Residue Replacements in a Minibinder Against a Littorina saxatilis Immunoglobulin Superfamily Protein

The starting design was a 94-residue minibinder that lay against its target through three helices and a loop. The target was immunoglobulin superfamily member 22-like isoform X2 from Littorina saxatilis, possibly a single domain of that protein. All structures and binding effects here, however plausible, were computed rather than measured.

Target sequence: MTSNTIQNLTTGSDYFFRVMTENKAGPSPPLEMDKPVRIKSPYVVPEPPTGPVYFSHLDATSVVLDWRAPRDDGGAPVLNYRIEVSQNQETWTEVTIVDGDLTKTKAKNLATDKKHYFRIFAINKVGTSKPLESDAVTPKRPVGPPGKPVGPLEAKAITRDSVQLDWKPPQDDGGLPITGYIIEKREAMRMTWSRADKTTDDEDTGGTCHWR

Starting design: GKVYLNRDSWEKLRPWAKERGLSVENLQHFYSYLQAFFFGYDDDDDDQYEEKEKFEEIVEEKFDQFLEVFKYYFGLSEEKSRRLLNEFFLILKQ

Helix 1 covered target Pro52, Tyr54, Trp67 and Arg68 and formed salt bridges with Arg68 and Asp135. Helix 2 ran past target Tyr54 and Phe55, met Lys115, and followed the loop from Ala136 to Val143. A binder loop reached target His57, Lys106, Pro142 and Val143, while helix 3 rested on Val143 and Leu176. Each round altered the incumbent, the best design so far, and was judged against it. Replacements always refer to binder residues.

Round 1. The replacements p.Arg7Phe + p.Glu11Gln removed two charges from helix 1. Arg7 had lain against target Tyr54, Trp67 and the like-charged Arg68, hydrogen bonding to the backbone of Pro52 and Trp67. Glu11 had touched target Pro52 and paired with Arg68. Predicted binding was essentially unchanged, and the incumbent stayed. Phe7 covered much the same surface plus target Asp66, Gln11 kept only the Pro52 contact, and binder Tyr31 and Asp46 picked up target Tyr54 and Lys104, respectively. These gains and relief from repulsion may have offset the lost polar bonds.

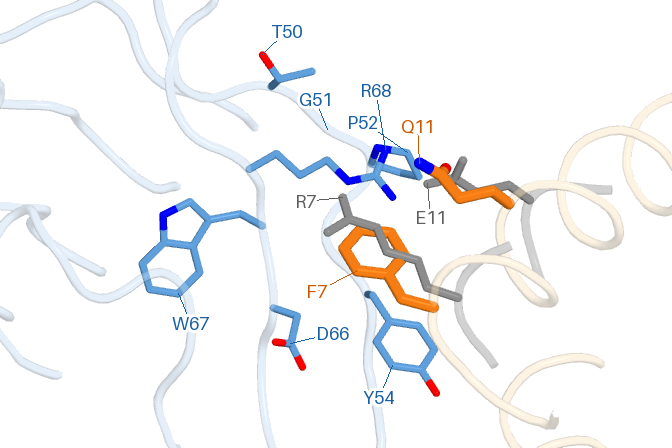
The p.Arg7Phe + p.Glu11Gln sites beside target Pro52, Tyr54, Trp67 and Arg68, with old side chains gray, new ones orange and target residues blue. Dashes in these pictures mark polar contacts in a single prediction; only those that persist from model to model count as bonds in the text.

Round 2. In helix 1, p.Trp10Tyr shrank an aromatic side chain that had rested on target Tyr54. The replacement was computed to be neutral and was not retained. Tyr10 met the same residue, while binder Gln28 gained contacts with target Ala136 and Val137. A single ring apparently served about as well as the larger indole.

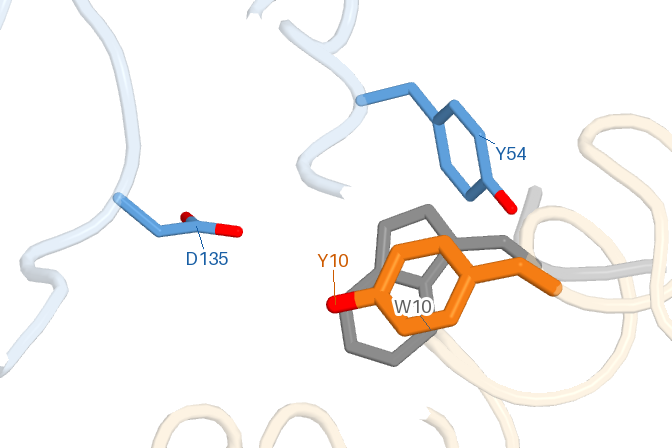
The p.Trp10Tyr site with target Tyr54 and Asp135.

Round 3. This round combined p.Arg7Glu + p.Glu25Tyr. Arg7 had occupied the target patch around Trp67, while Glu25, in helix 2, had touched target Ala136, formed a salt bridge with Lys115 and hydrogen bonded to Thr138. The variant was expected to be a far weaker binder and was discarded. It could not be placed reliably on the target, so its contacts were unknown. A charge reversal near target Asp66 or a bulky ring near Thr138 might have been responsible, but the two could not be separated.

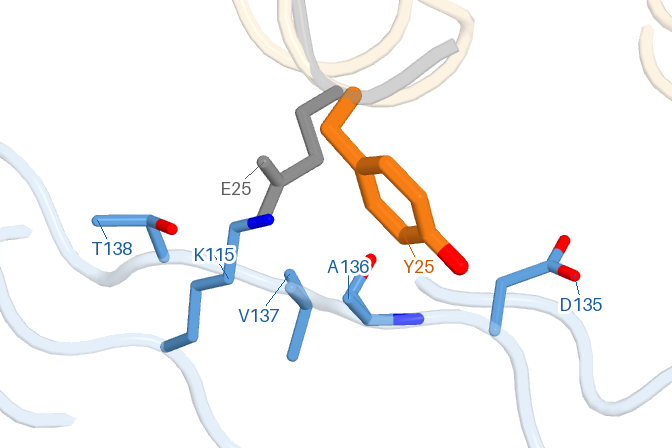
The p.Glu25Tyr site, superimposed on the earlier design's pose, with target Lys115, Ala136 and Thr138.

Round 4. The pair p.Gln28Lys + p.Tyr72Ile altered helices 2 and 3. Gln28 had contacted target Phe55, and Tyr72 had spanned target Val143 and Leu176. Predicted binding was reduced, leaving the incumbent in place. Lys28 added a hydrogen bond to the Phe55 backbone, but Ile72 reached only Leu176, and binder Arg7 lost target Trp67 and Arg68. Poorer coverage at these two patches may have outweighed the new bond, although neither replacement was tested alone.

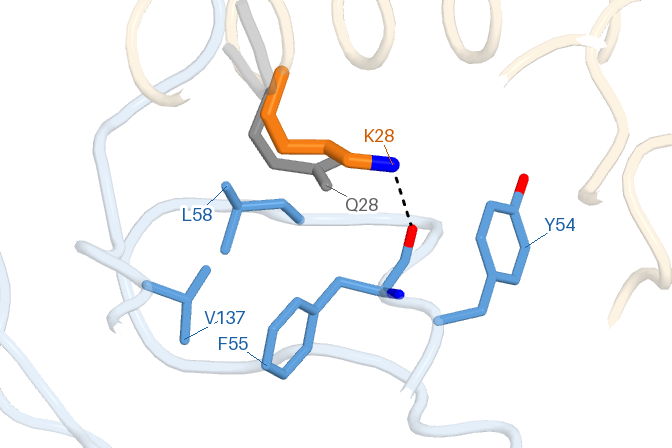
The p.Gln28Lys site with target Tyr54, Phe55, Leu58 and Val137.

Round 5. In the binder loop, p.Asp43Thr neutralized a residue that had touched target His57 and formed a salt bridge with Lys106. Predicted binding remained about the same, so the incumbent stood. Thr43 kept His57 but gave up the bridge, and binder Arg7 lost some contact with target Trp67. The bridge probably contributed little, as is common when surrounding water competes for both charges.

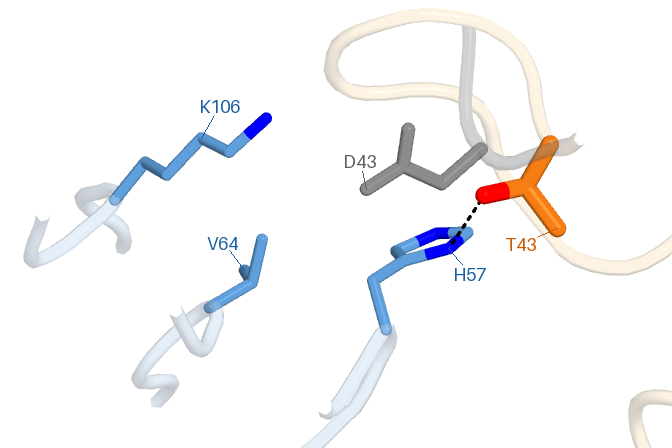
The p.Asp43Thr site with target His57, Val64 and Lys106.

Round 6. Nearby, p.Tyr41Phe removed the hydroxyl from a loop residue that had lain on target Pro142 and hydrogen bonded to the Val143 backbone. This was computed to be neither favorable nor unfavorable, and it was set aside. Phe41 contacted target Pro142 and Asp59 without the hydrogen bond, and binder Arg7 again loosened from target Trp67. The hydroxyl thus appeared dispensable.

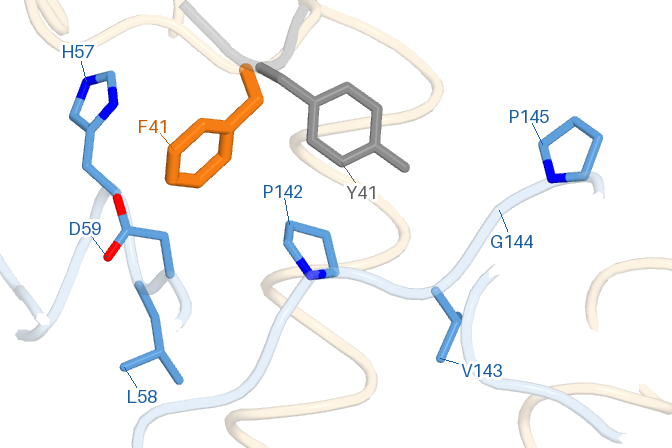
The p.Tyr41Phe site with target Asp59, Pro142 and Val143.

Round 7. Both replacements in p.Gln28Asn + p.Tyr33Glu fell in helix 2, where Gln28 had met target Phe55 and Tyr33 had covered target Val143. The combination was computed to be unfavorable and was dropped. The shorter Asn28 only grazed target Phe55, Asp135 and Ala136, whereas Glu33 touched Pro142 and Val143 and hydrogen bonded to the Val143 backbone. Elsewhere, the binder gained contacts with target Tyr54 and Thr138 but lost its bridge to Lys106. Either the shortened reach toward Phe55 or a charge beside nonpolar Val143 could have been costly.

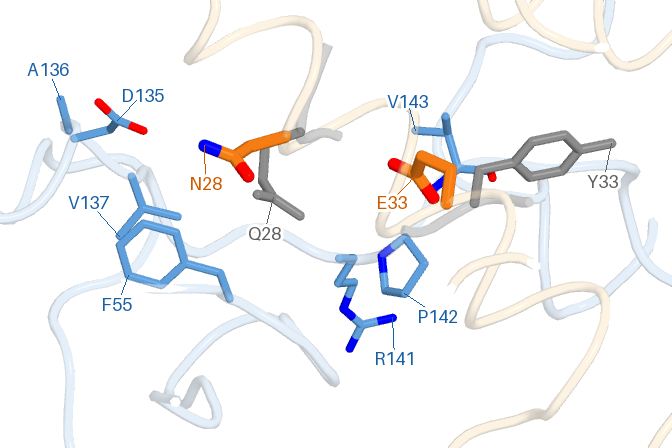
The p.Gln28Asn + p.Tyr33Glu sites with target Phe55, Ala136, Pro142 and Val143.

Round 8. Two leucines entered with p.Trp10Leu + p.Asp43Leu, replacing the helix 1 ring on target Tyr54 and the loop acid beside target His57 and Lys106. The resulting design was expected to be a weaker binder and went no further. Leu10 still touched Tyr54, Leu43 made only glancing contacts, and binder Glu25 lost target Lys115. Because round 5 had tolerated losing the Lys106 bridge, the missing aromatic ring at position 10 was a plausible cause, though an unproven one.

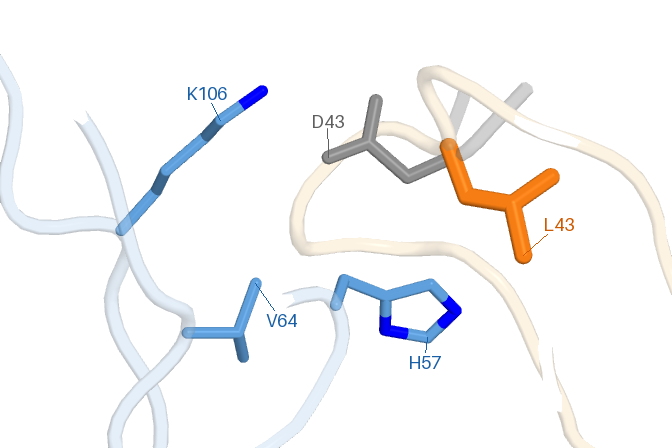
The p.Asp43Leu site with target His57, Val64 and Lys106.

Round 9. The replacements p.Glu25Asp + p.Asp43Met shortened one acid and removed another. Glu25 had engaged target Lys115, Ala136 and Thr138, and Asp43 had engaged target His57 and Lys106. Predicted binding was improved, and the variant became the incumbent, carrying both replacements forward. Asp25 left Lys115 and settled against target Val137 and Thr138, hydrogen bonding to both the backbone and side chain of Thr138. Met43 merely brushed His57, while binder Lys18 gained a salt bridge with target Asp135. A closer fit along this target loop seemed the likeliest explanation, but this round alone could not assign credit.

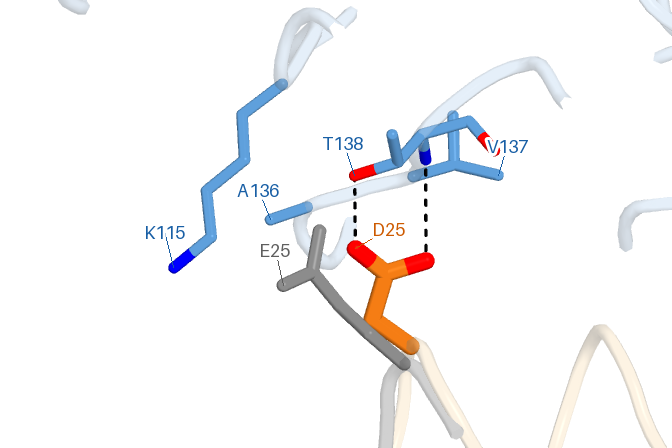
The p.Glu25Asp site with target Lys115, Ala136, Val137 and Thr138.

Round 10. With Met43 held fixed, p.Asp25Glu restored the longer acid where Asp25 had contacted target Val137 and Thr138. The reversion was computed to be unfavorable, so Asp25 remained. Glu25 kept its hydrogen bonds to Thr138 and regained the Lys115 bridge, and binder Asp8 paired with target Arg68. However, the close fit against Val137 and Thr138 disappeared, binder Lys18 lost target Asp135, and binder His29 lost target Leu58. This comparison isolated the advantage of aspartate, whose shorter side chain probably let the neighboring residues seat better.

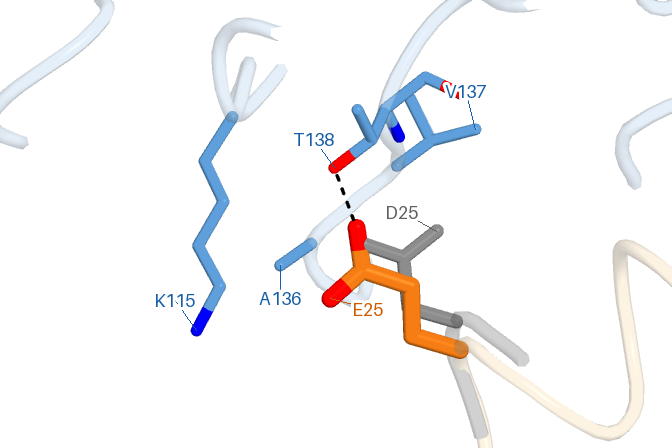
The p.Asp25Glu site with target Lys115, Val137 and Thr138.

Round 11. In the loop preceding helix 1, p.Asn6Trp enlarged a residue that had only skimmed target Tyr54. Predicted binding was reduced, and Asn6 was kept. Trp6 came no more firmly onto Tyr54, although binder Met43 gained contact with target His57. The contacts did not explain the decline.

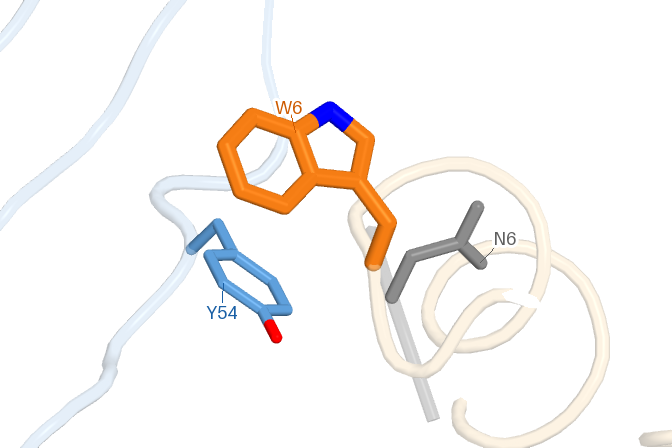
The p.Asn6Trp site with target Tyr54.

Round 12. At the same position on the fringe of target Tyr54, p.Asn6Asp exchanged the amide for a similarly sized acid. This variant was expected to be a weaker binder than the incumbent and was rejected. Asp6 also made only marginal contact. Since both added bulk and added charge had fared poorly, asparagine may have supported the binder's local conformation, an effect the contacts could not show.

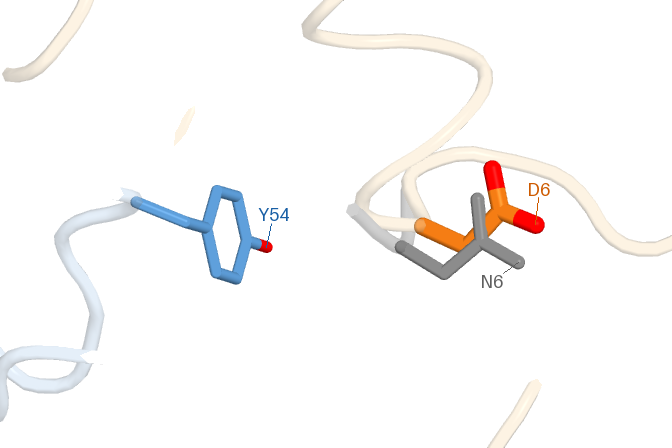
The p.Asn6Asp site with target Tyr54.

Round 13. The replacement p.Tyr41Asp put a small acid in place of the loop ring that had touched target Pro142 and hydrogen bonded to the Val143 backbone. It was computed to be favorable, and Asp41 joined Asp25 and Met43 in the new incumbent. Asp41 gave up both interactions and only grazed target His57, so direct contacts did not account for the gain. Given that phenylalanine had been neutral here, removing the ring or adding the charge may have let the loop adopt a more suitable shape.

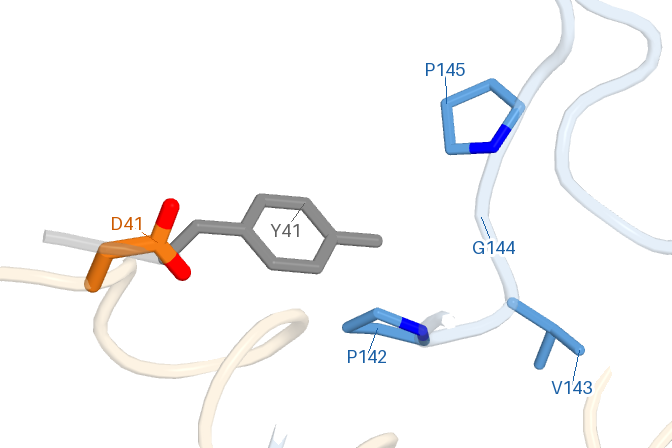
The p.Tyr41Asp site with target Pro142, Val143, Gly144 and Pro145.

Round 14. In helix 1, p.Lys18His replaced a lysine that had formed a salt bridge with target Asp135. Predicted binding was reduced, and the incumbent was retained. His18 made no persistent contact with the target. Being shorter and mostly uncharged at neutral pH, histidine was probably unable to reproduce the lysine's pairing.

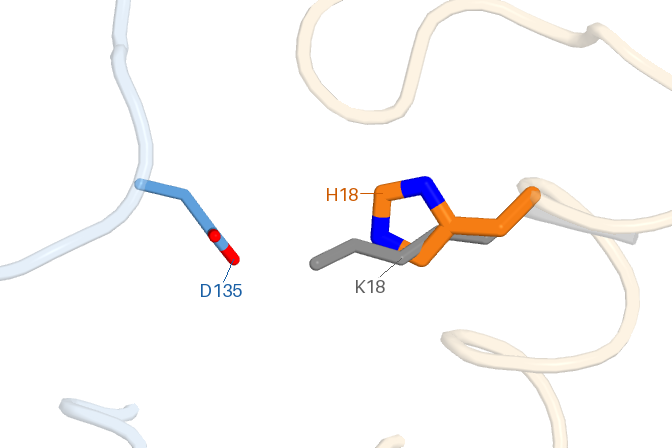
The p.Lys18His site with target Asp135.

Round 15. The helix 2 replacement p.Ser32Asn enlarged a residue that had lightly touched target Leu58. Predicted binding was effectively unchanged, and Ser32 stayed. Asn32 skimmed target His57 and Leu58. Binder His29 lost some contact with target Thr138, while binder Asp45 moved away from the like-charged target Asp66, and these effects may have canceled.

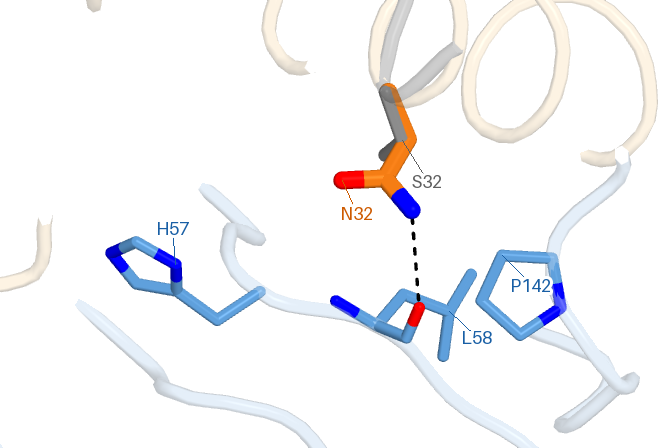
The p.Ser32Asn site with target His57, Leu58 and Pro142.

Round 16. With p.Lys18Arg, another basic residue took the place of the helix 1 lysine paired with target Asp135. The variant was expected to be a weaker binder, so Lys18 was kept. Arg18 preserved the salt bridge, and binder Arg7 even gained a hydrogen bond to the backbone of target Pro52, leaving the decline unexplained by contacts. Together with round 14, this suggested that lysine's particular size and shape mattered, since positive charge alone was insufficient.

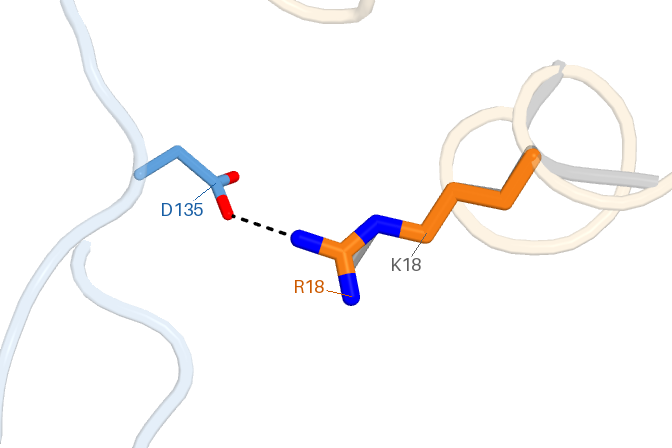
The p.Lys18Arg site with target Asp135.

Round 17. The pair p.Tyr31His + p.Ser32Asn changed adjacent helix 2 residues that had brushed target Tyr54 and Leu58, respectively. The combination was computed to be neutral and was not adopted. His31 remained marginal, while Asn32 lay against target Leu58 and hydrogen bonded to the backbone of His57 and Leu58. Binder His29 again lost some contact with target Thr138, which may have offset the new bonds.

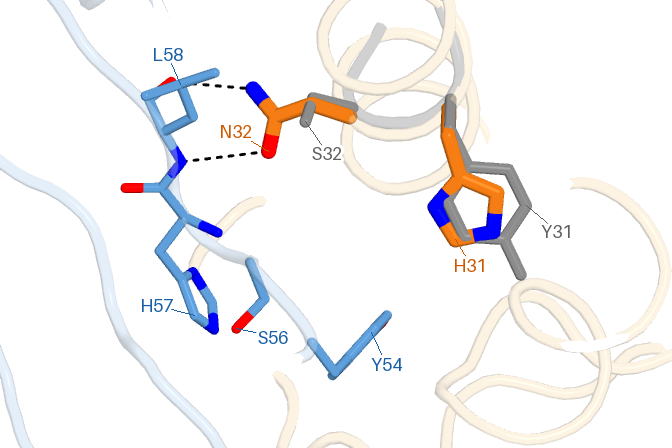
The p.Tyr31His + p.Ser32Asn sites with target Tyr54, His57 and Leu58.

The best design overall was the incumbent from round 13, carrying p.Glu25Asp + p.Tyr41Asp + p.Asp43Met. Its interface was modelled with confidence, and it was expected to be a far stronger binder than the starting design.

Final design: GKVYLNRDSWEKLRPWAKERGLSVDNLQHFYSYLQAFFFGDDMDDDDQYEEKEKFEEIVEEKFDQFLEVFKYYFGLSEEKSRRLLNEFFLILKQ

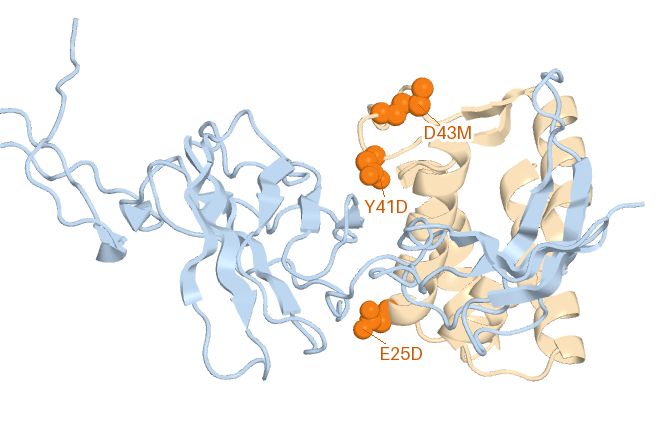
The whole final complex, with the target pale blue, the binder pale orange and side chains that differ from the start shown as orange spheres.

For this target, the predictions favored a close polar fit along the loop from Asp135 to Thr138. The clearest preferences were a short acid at binder position 25, against target Val137 and Thr138, and lysine at position 18, opposite target Asp135. Binder Arg14, Val24 and His29 also met this loop. Around target Pro52, Tyr54 and Arg68, the interface rested on binder Arg7, Glu11, Gln35 and an aromatic residue at position 10, although Phe7 with Gln11 was tolerated. Binder Gln28 reached target Phe55, and tyrosines 33, 72 and 73 covered target Val143, with Tyr72 extending to Leu176. These assignments were less certain, having been tested only in pairs or not at all.

Among the binder's loop residues, the predictions favored Asn6 and preferred aspartate to an aromatic ring at position 41, while salt bridges to target Lys106 and Lys115 appeared expendable. They argued against lengthening Asp25, exchanging Lys18 for histidine or arginine, placing tryptophan or aspartate at position 6, and above all combining Glu7 with Tyr25.